# Shaping a minibinder for a bacterial oxidase-domain protein

The binder covers a patch of loops, strands and short stretches of helix on a bacterial pyridoxamine 5'-phosphate oxidase N-terminal domain-containing protein. One loop presents a methionine beside an arginine, and another offers a second arginine.

Target sequence: MAILTNEMKDMVANFQCFIGTVSKDGVQNIGPKRSTRVLDDETLIFNEGTGGTTYQNILDGSNVVIAVVNRDLPDGFRFIGKPEVQTSGEIYDKAAALSEKNGMRPPKAVVLIHIEEIHSLKPGPMAGKKIS

Starting binder, 90 residues: PSEEQKKENLALAQELFKAVQAFQIKNGIFAFDPEEDKSFIEDAAKIADKGRLTRENLAAMLKEYQGMTDKDVEKFYKYAPGLLDKVLNN

Structure prediction before any mutation:
């Protein structure tokens, strides 16, 4: 299990995360997941509202890659992890309650990403290499 | 709220969405799920119908549905201050 540093957590909080998955037929998909955030030091989480391609690929067994970059520094990270879909339970209930408190409909699910590897995307000798 | 007020709230939510989309284009923010755009408009109008639209819950919707970070939201509020006043004070 890889451990998120404060720098990585700040990057996730301040920049869009793009999430990659693959269908069971090998078709790649990548796109933003807007609620992507840190759940704990080993886990990212996002809300699933629509059940689109990313979500369907995950239900079909896809692992997840997440990229986040800051072009100004520059810096960036790639997270590789295993997804866990929850439609009930304490973590789901907390996310749904927060959505409803803010007047939004509850999510269809929450998706936990259990991080296995972290790669640097910073230009230089470590670019593309596993750092955790 | 009256049917007239509900129509006005929906129109304001649609106007808000158009400003959000213009801001996203200008600032390179990617959001490309039409169903979440619908959810944004519908939830914003529904909260406005209840008289409960605040800066806090609008910020949550912008982040959840429209791909904004906290920094994006603060920049957006400066981008459309007249519209924000109208939406939050209606």

At the start, the binder's second and third helices gather around target Met104, while binder Glu42 and Asp43 form salt bridges with target Arg105. The loop before helix 2 rests on target Phe18 and Pro32, and binder Glu36 pairs with target Arg34. All structures and outcomes here are computed predictions, with no binding measured. Each mutant is built on and compared with the baseline, the best design so far.

## The helices around target Met104 and Arg105

Q: What happens with leucine in place of binder Asp43, glutamine in place of Arg52 and leucine in place of Glu64?

A: Predicted affinity falls sharply. In the baseline, Asp43 holds both the side chain and backbone of target Arg105, Glu64 hydrogen-bonds to target Asn47, and Arg52 only grazes target Lys101. Leucine cannot make those polar bonds, a plausible cost, although the mutant has no reliable placement to inspect.

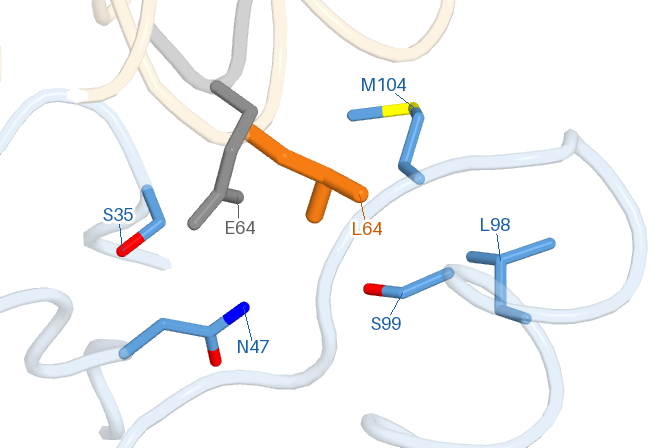
Leucine (orange) in place of binder Glu64 (gray), with target residues including Asn47 and Met104 in blue. The close-ups each come from a single predicted structure, whose polar contacts are dashed; the text counts only contacts that most of the models share.

Q: How does the binder fare with isoleucine in place of Phe30, histidine in place of Glu42 and glutamate in place of Asp43?

A: It comes out far behind in the prediction, and its position is uncertain. Phe30, in the loop, normally lies against target Phe18. Histidine removes one negative charge facing target Arg105 and glutamate shifts another, so any of the swaps could be responsible.

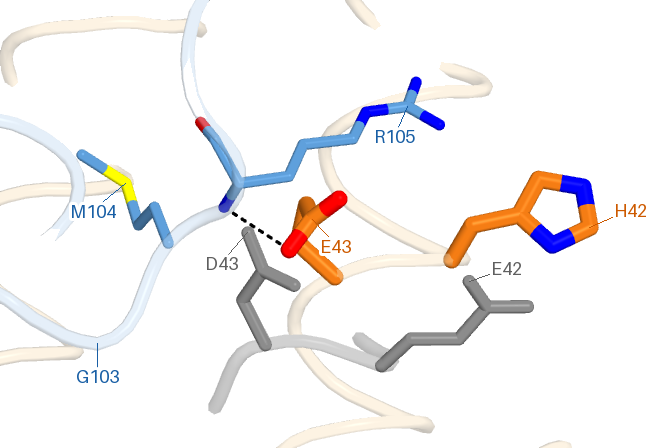
Glutamate in place of binder Asp43 and histidine in place of Glu42, with target Met104 and Arg105.

Q: What about glutamate in place of binder Asp43, with glycine in place of Glu64 and glutamine in place of Tyr65?

A: Computed binding goes down steeply, leaving no dependable structure. All three original residues touch target Met104. Thinning that cover may be costly, and glycine may also loosen helix 3.

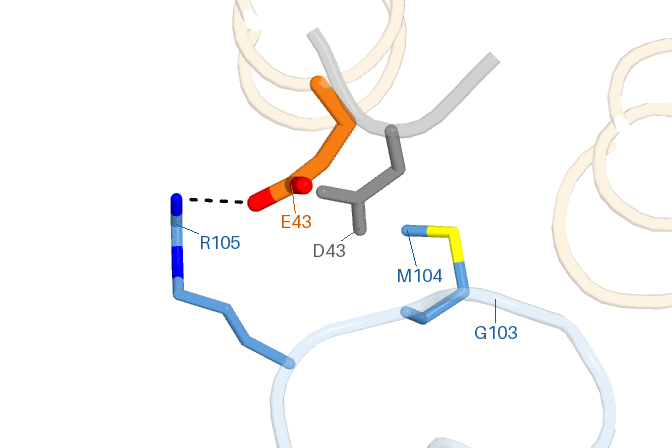
Glutamate in place of binder Asp43, beside target Gly103, Met104 and Arg105.

Q: What does lysine in place of binder Met61, in helix 3, do alone?

A: The swap is computed to be strongly unfavorable. Met61 makes a nonpolar contact with target Met104, and a charge may be hard to accommodate there. The mutant's placement is too uncertain to check this.

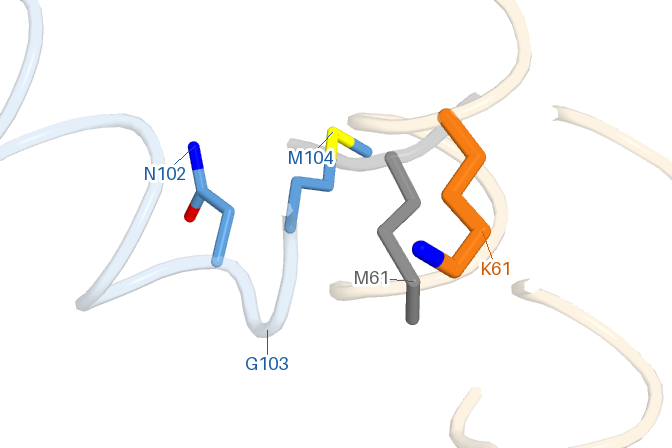
Lysine in place of binder Met61, near target Asn102, Gly103 and Met104.

Q: What follows from asparagine in place of binder Ile29, histidine in place of Asp43 and phenylalanine in place of Tyr65?

A: This mutant is predicted to bind far more weakly, without a trustworthy arrangement on the target. Ile29 only brushes target Gln16, and phenylalanine keeps the ring of Tyr65, a neighbor of target Met104. Suspicion therefore falls on losing the charge opposite target Arg105, though that swap is not isolated.

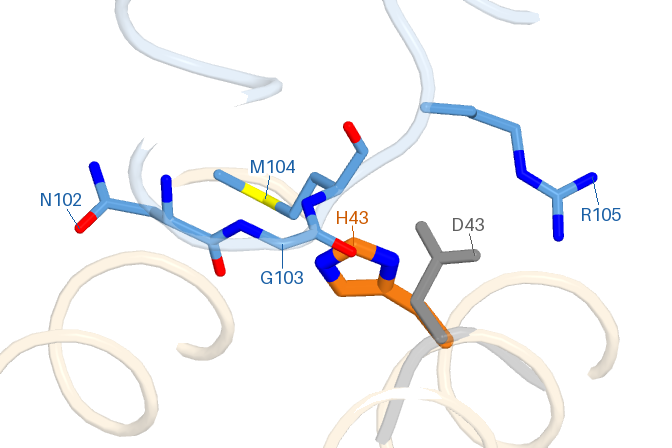
Histidine in place of binder Asp43, overlaid on the baseline pose beside target Met104 and Arg105.

## The flanks near target Arg34 and Asn102

Q: What comes of glycine in place of binder Glu36, isoleucine in place of Ala60 and histidine in place of Lys71?

A: Predicted affinity falls a long way, and no clear binding mode emerges. Glycine gives up the salt bridge to target Arg34 and may destabilize helix 2. Isoleucine could crowd target Asn102, where the small Ala60 fits. Lys71, in helix 4, hardly reaches target Asn14.

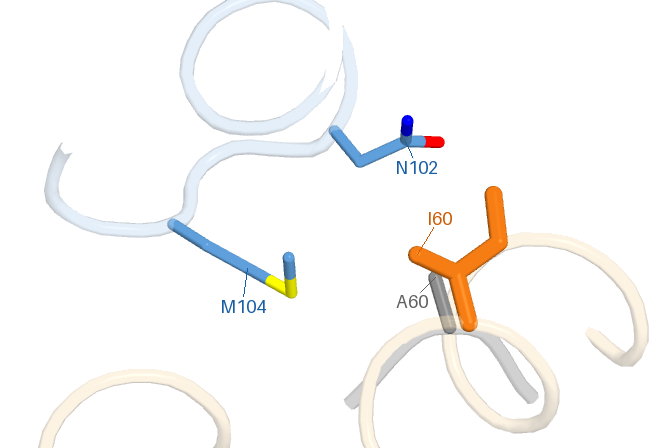
Isoleucine in place of binder Ala60, with target Asn102 and Met104.

Q: What about glutamate in place of binder Ile25, alanine in place of Glu36 and serine in place of Ile47?

A: The mutant comes out ahead in the prediction and becomes the baseline, with all three swaps. Position 25, in helix 1, has no lasting target contact either way. Ala36 gives up contacts with target Arg34 and Thr50, and binder Asp33 loses its hydrogen bond to Thr50. Ser47 only skims target Gly103, where Ile47 rested and binder Met61 now settles. The contacts do not clearly explain the gain, but the Glu36 salt bridge appears dispensable.

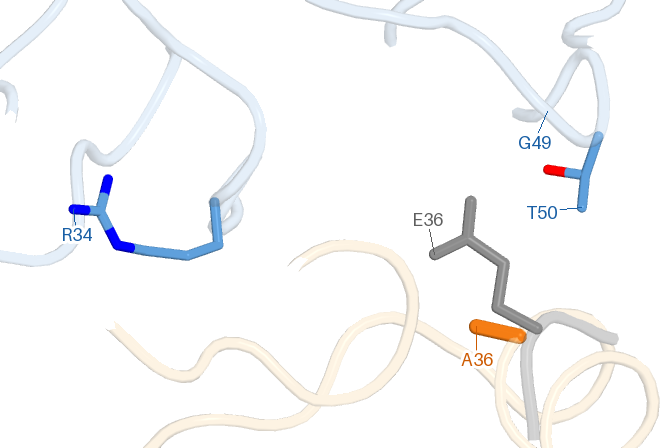
Alanine in place of binder Glu36, near target Arg34, Gly49 and Thr50.

## The face of helix 3

Q: How does the binder respond to valine in place of Glu64, valine in place of Tyr65 and tyrosine in place of Met68?

A: Computed binding goes far down, and the complex cannot be modelled reliably. Glu64 and Tyr65 both lean on target Met104, whereas Met68 has no stable partner. Short, branched valines probably cover less and suit a helix poorly, and valine cannot replace the hydrogen bond from Glu64 to target Asn47.

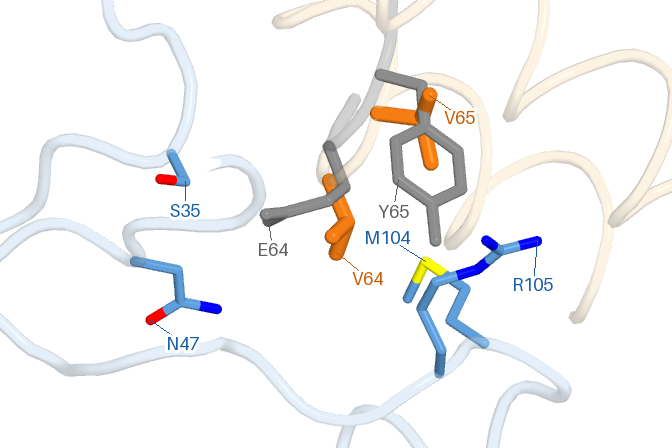
Valines in place of binder Glu64 and Tyr65, overlaid on the baseline pose near target Asn47 and Met104.

Q: What does lysine in place of binder Met61 do on this baseline?

A: The mutant is predicted to bind more weakly. Lysine still lies along target Met104 and hydrogen-bonds to the backbone of target Asn102, but the contact with target Gly103 goes. The new bond may not repay the cost of drawing a charge away from water.

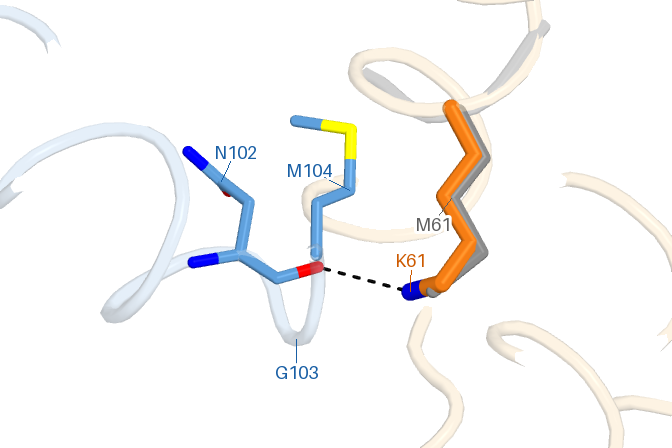
Lysine in place of binder Met61, alongside target Asn102, Gly103 and Met104.

## The binder loop over target Pro32

Q: What is the effect of aspartate in place of binder Phe32?

A: Predicted affinity rises, and the swap joins the baseline. Phenylalanine spreads over target Pro32, Lys33 and Arg34, while aspartate touches only Pro32. Next door, binder Asp33 now nestles against target Thr50 and regains its hydrogen bond. A small acidic residue may let the loop settle better beside this positively charged stretch.

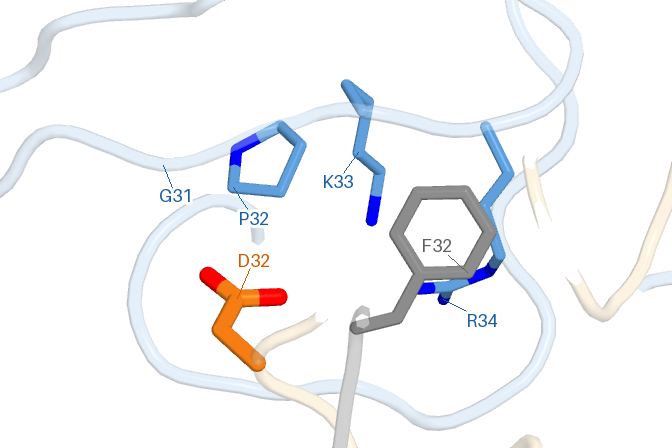
Aspartate in place of binder Phe32, with target Pro32, Lys33 and Arg34.

## Binder position 61 and the surrounding interface

Q: How does glutamine in place of binder Met61 compare?

A: Computed binding is about level, so methionine stays. Like lysine, glutamine keeps target Met104, loses target Gly103 and bonds to the backbone of target Asn102. Their similar contacts suggest that lysine's penalty comes from its charge.

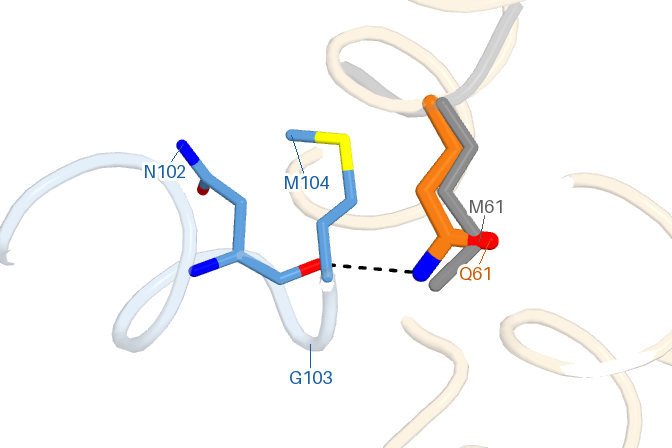
Glutamine in place of binder Met61, near target Asn102, Gly103 and Met104.

Q: What happens with tyrosine in place of binder Glu35, isoleucine in place of Met61 and tyrosine in place of Lys63?

A: The combination is computed to be highly unfavorable. Tyr35 stays on target Thr50 and adds a hydrogen bond to target Arg105. Tyr63 bonds to the backbone of target Ser35 and Thr36, where lysine made little contact, and binder Glu64 also gains a bond to Ser35. However, Ile61 loses target Gly103, and binder Asp33 and Asp43 lose their packing against target Thr50 and Met104, respectively. The added bonds seem unable to offset a poorer fit.

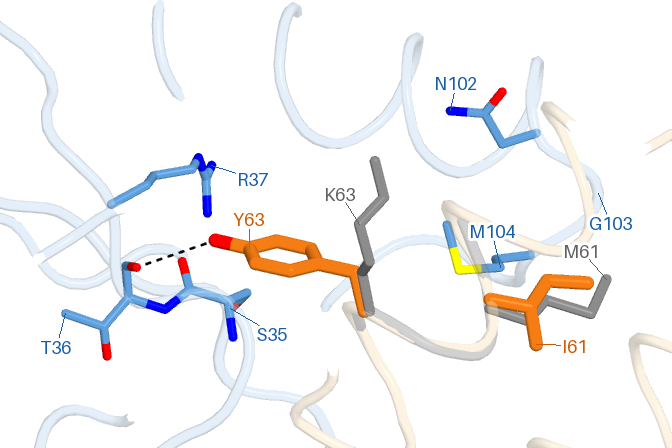
Tyrosine in place of binder Lys63 and isoleucine in place of Met61, with target Ser35, Thr36 and Met104.

Q: What about isoleucine in place of binder Ala36, leucine in place of Asp43 and isoleucine in place of Met61?

A: The mutant comes out well behind in the prediction, a large drop with no credible placement. Ala36 rests against target Arg34 in this baseline, so extra bulk may intrude. Leucine cannot pair with target Arg105, and isoleucine adds a branch beside target Met104. These effects cannot be separated.

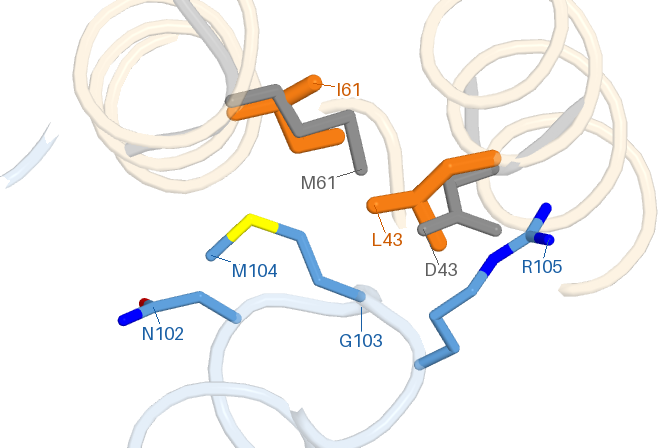
Leucine in place of binder Asp43 and isoleucine in place of Met61, overlaid on the baseline pose by target Met104 and Arg105.

Q: What does leucine in place of binder Met61 do by itself?

A: Predicted affinity falls steeply. Leucine touches target Met104 but no longer target Gly103, and binder Glu64 loses both its hydrogen bond and its packing with target Asn47. Since polar glutamine is tolerated, a long, unbranched shape appears to matter more than hydrophobicity.

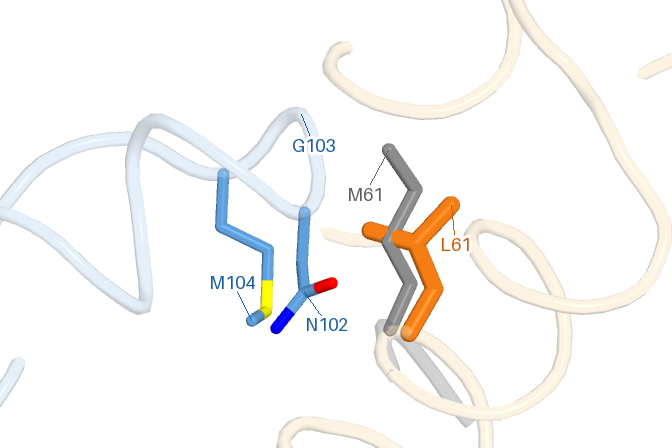
Leucine in place of binder Met61, beside target Gly103 and Met104.

Q: And leucine in place of binder Met61 together with glycine in place of Asp32 and aspartate in place of Glu35?

A: The mutant is predicted to bind much more weakly, and its position is unresolved. Leucine alone could account for that. Glycine also removes the side chain beside target Pro32, and aspartate shortens the one against target Thr50, with unknown individual effects.

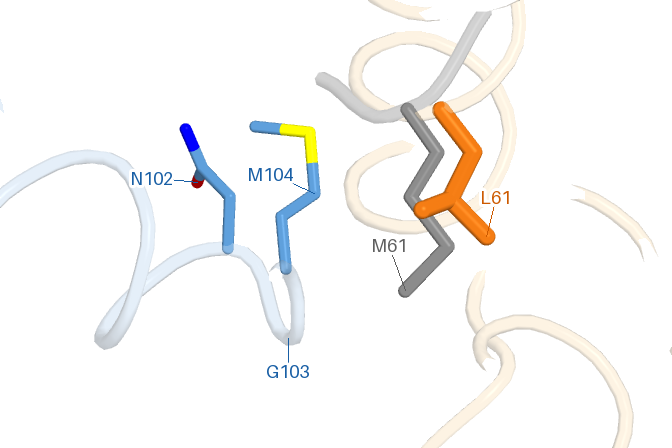
Leucine in place of binder Met61, with target Asn102, Gly103 and Met104.

## The rim at target Asn102 and Gly103

Q: What comes of glutamine in place of binder Ser47, in helix 2?

A: Predicted affinity is essentially unchanged, and serine stays. The longer glutamine rests on target Gly103, which serine scarcely reaches, so this contact seems to add little.

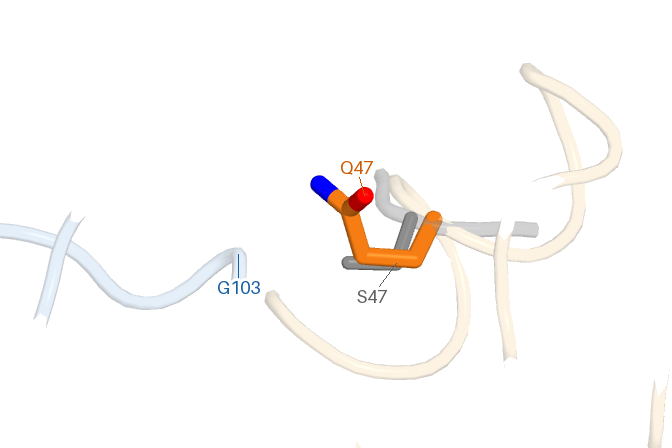
Glutamine in place of binder Ser47, next to target Gly103.

Q: How does glutamine in place of binder Asn57, in helix 3, fare?

A: It comes out about even in the prediction, and asparagine stays. Both amides lie against target Asn102, suggesting room for either length.

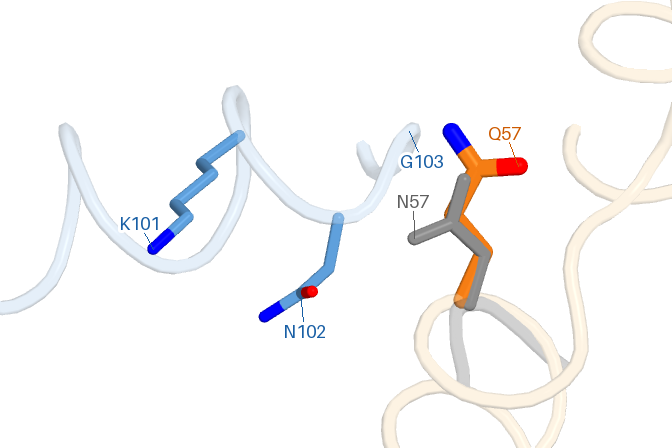
Glutamine in place of binder Asn57, near target Lys101, Asn102 and Gly103.

## The whole interface

The best design carries glutamate in place of Ile25, aspartate in place of Phe32, alanine in place of Glu36 and serine in place of Ile47. It is predicted to bind far more tightly than the start, with a confidently modelled interface.

Final sequence: PSEEQKKENLALAQELFKAVQAFQEKNGIFADDPEADKSFIEDAAKSADKGRLTRENLAAMLKEYQGMTDKDVEKFYKYAPGLLDKVLNN

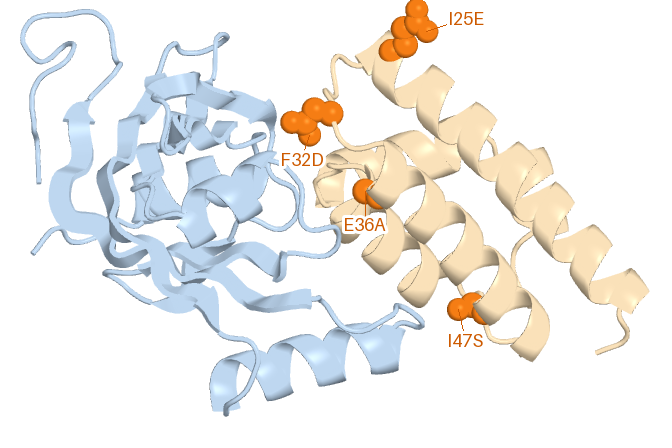
The final complex, with the target pale blue, the binder pale orange and side chains that differ from the start as orange spheres.

The predictions favor a binder that surrounds target Met104 with Asp43, Met61, Glu64 and Tyr65. Position 61 has the clearest preference, for a long, unbranched, uncharged side chain such as methionine or glutamine. Acids at binder positions 42 and 43 pair with target Arg105, and Glu64 bonds to target Asn47. Every mutant altering these acids does much worse, though always alongside other swaps.

In the binder loop, the predictions favor aspartate over phenylalanine at 32, with Asp33 engaging target Thr50 and Arg34, and Phe30 lying on target Phe18. Alanine serves at binder positions 36 and 60, while 47 and 57 each accept polar side chains of different lengths. The predictions argue against lysine or branching at 61, against stripping the acids facing target Arg105, and against adding hydrogen bonds at the expense of the fit around target Met104.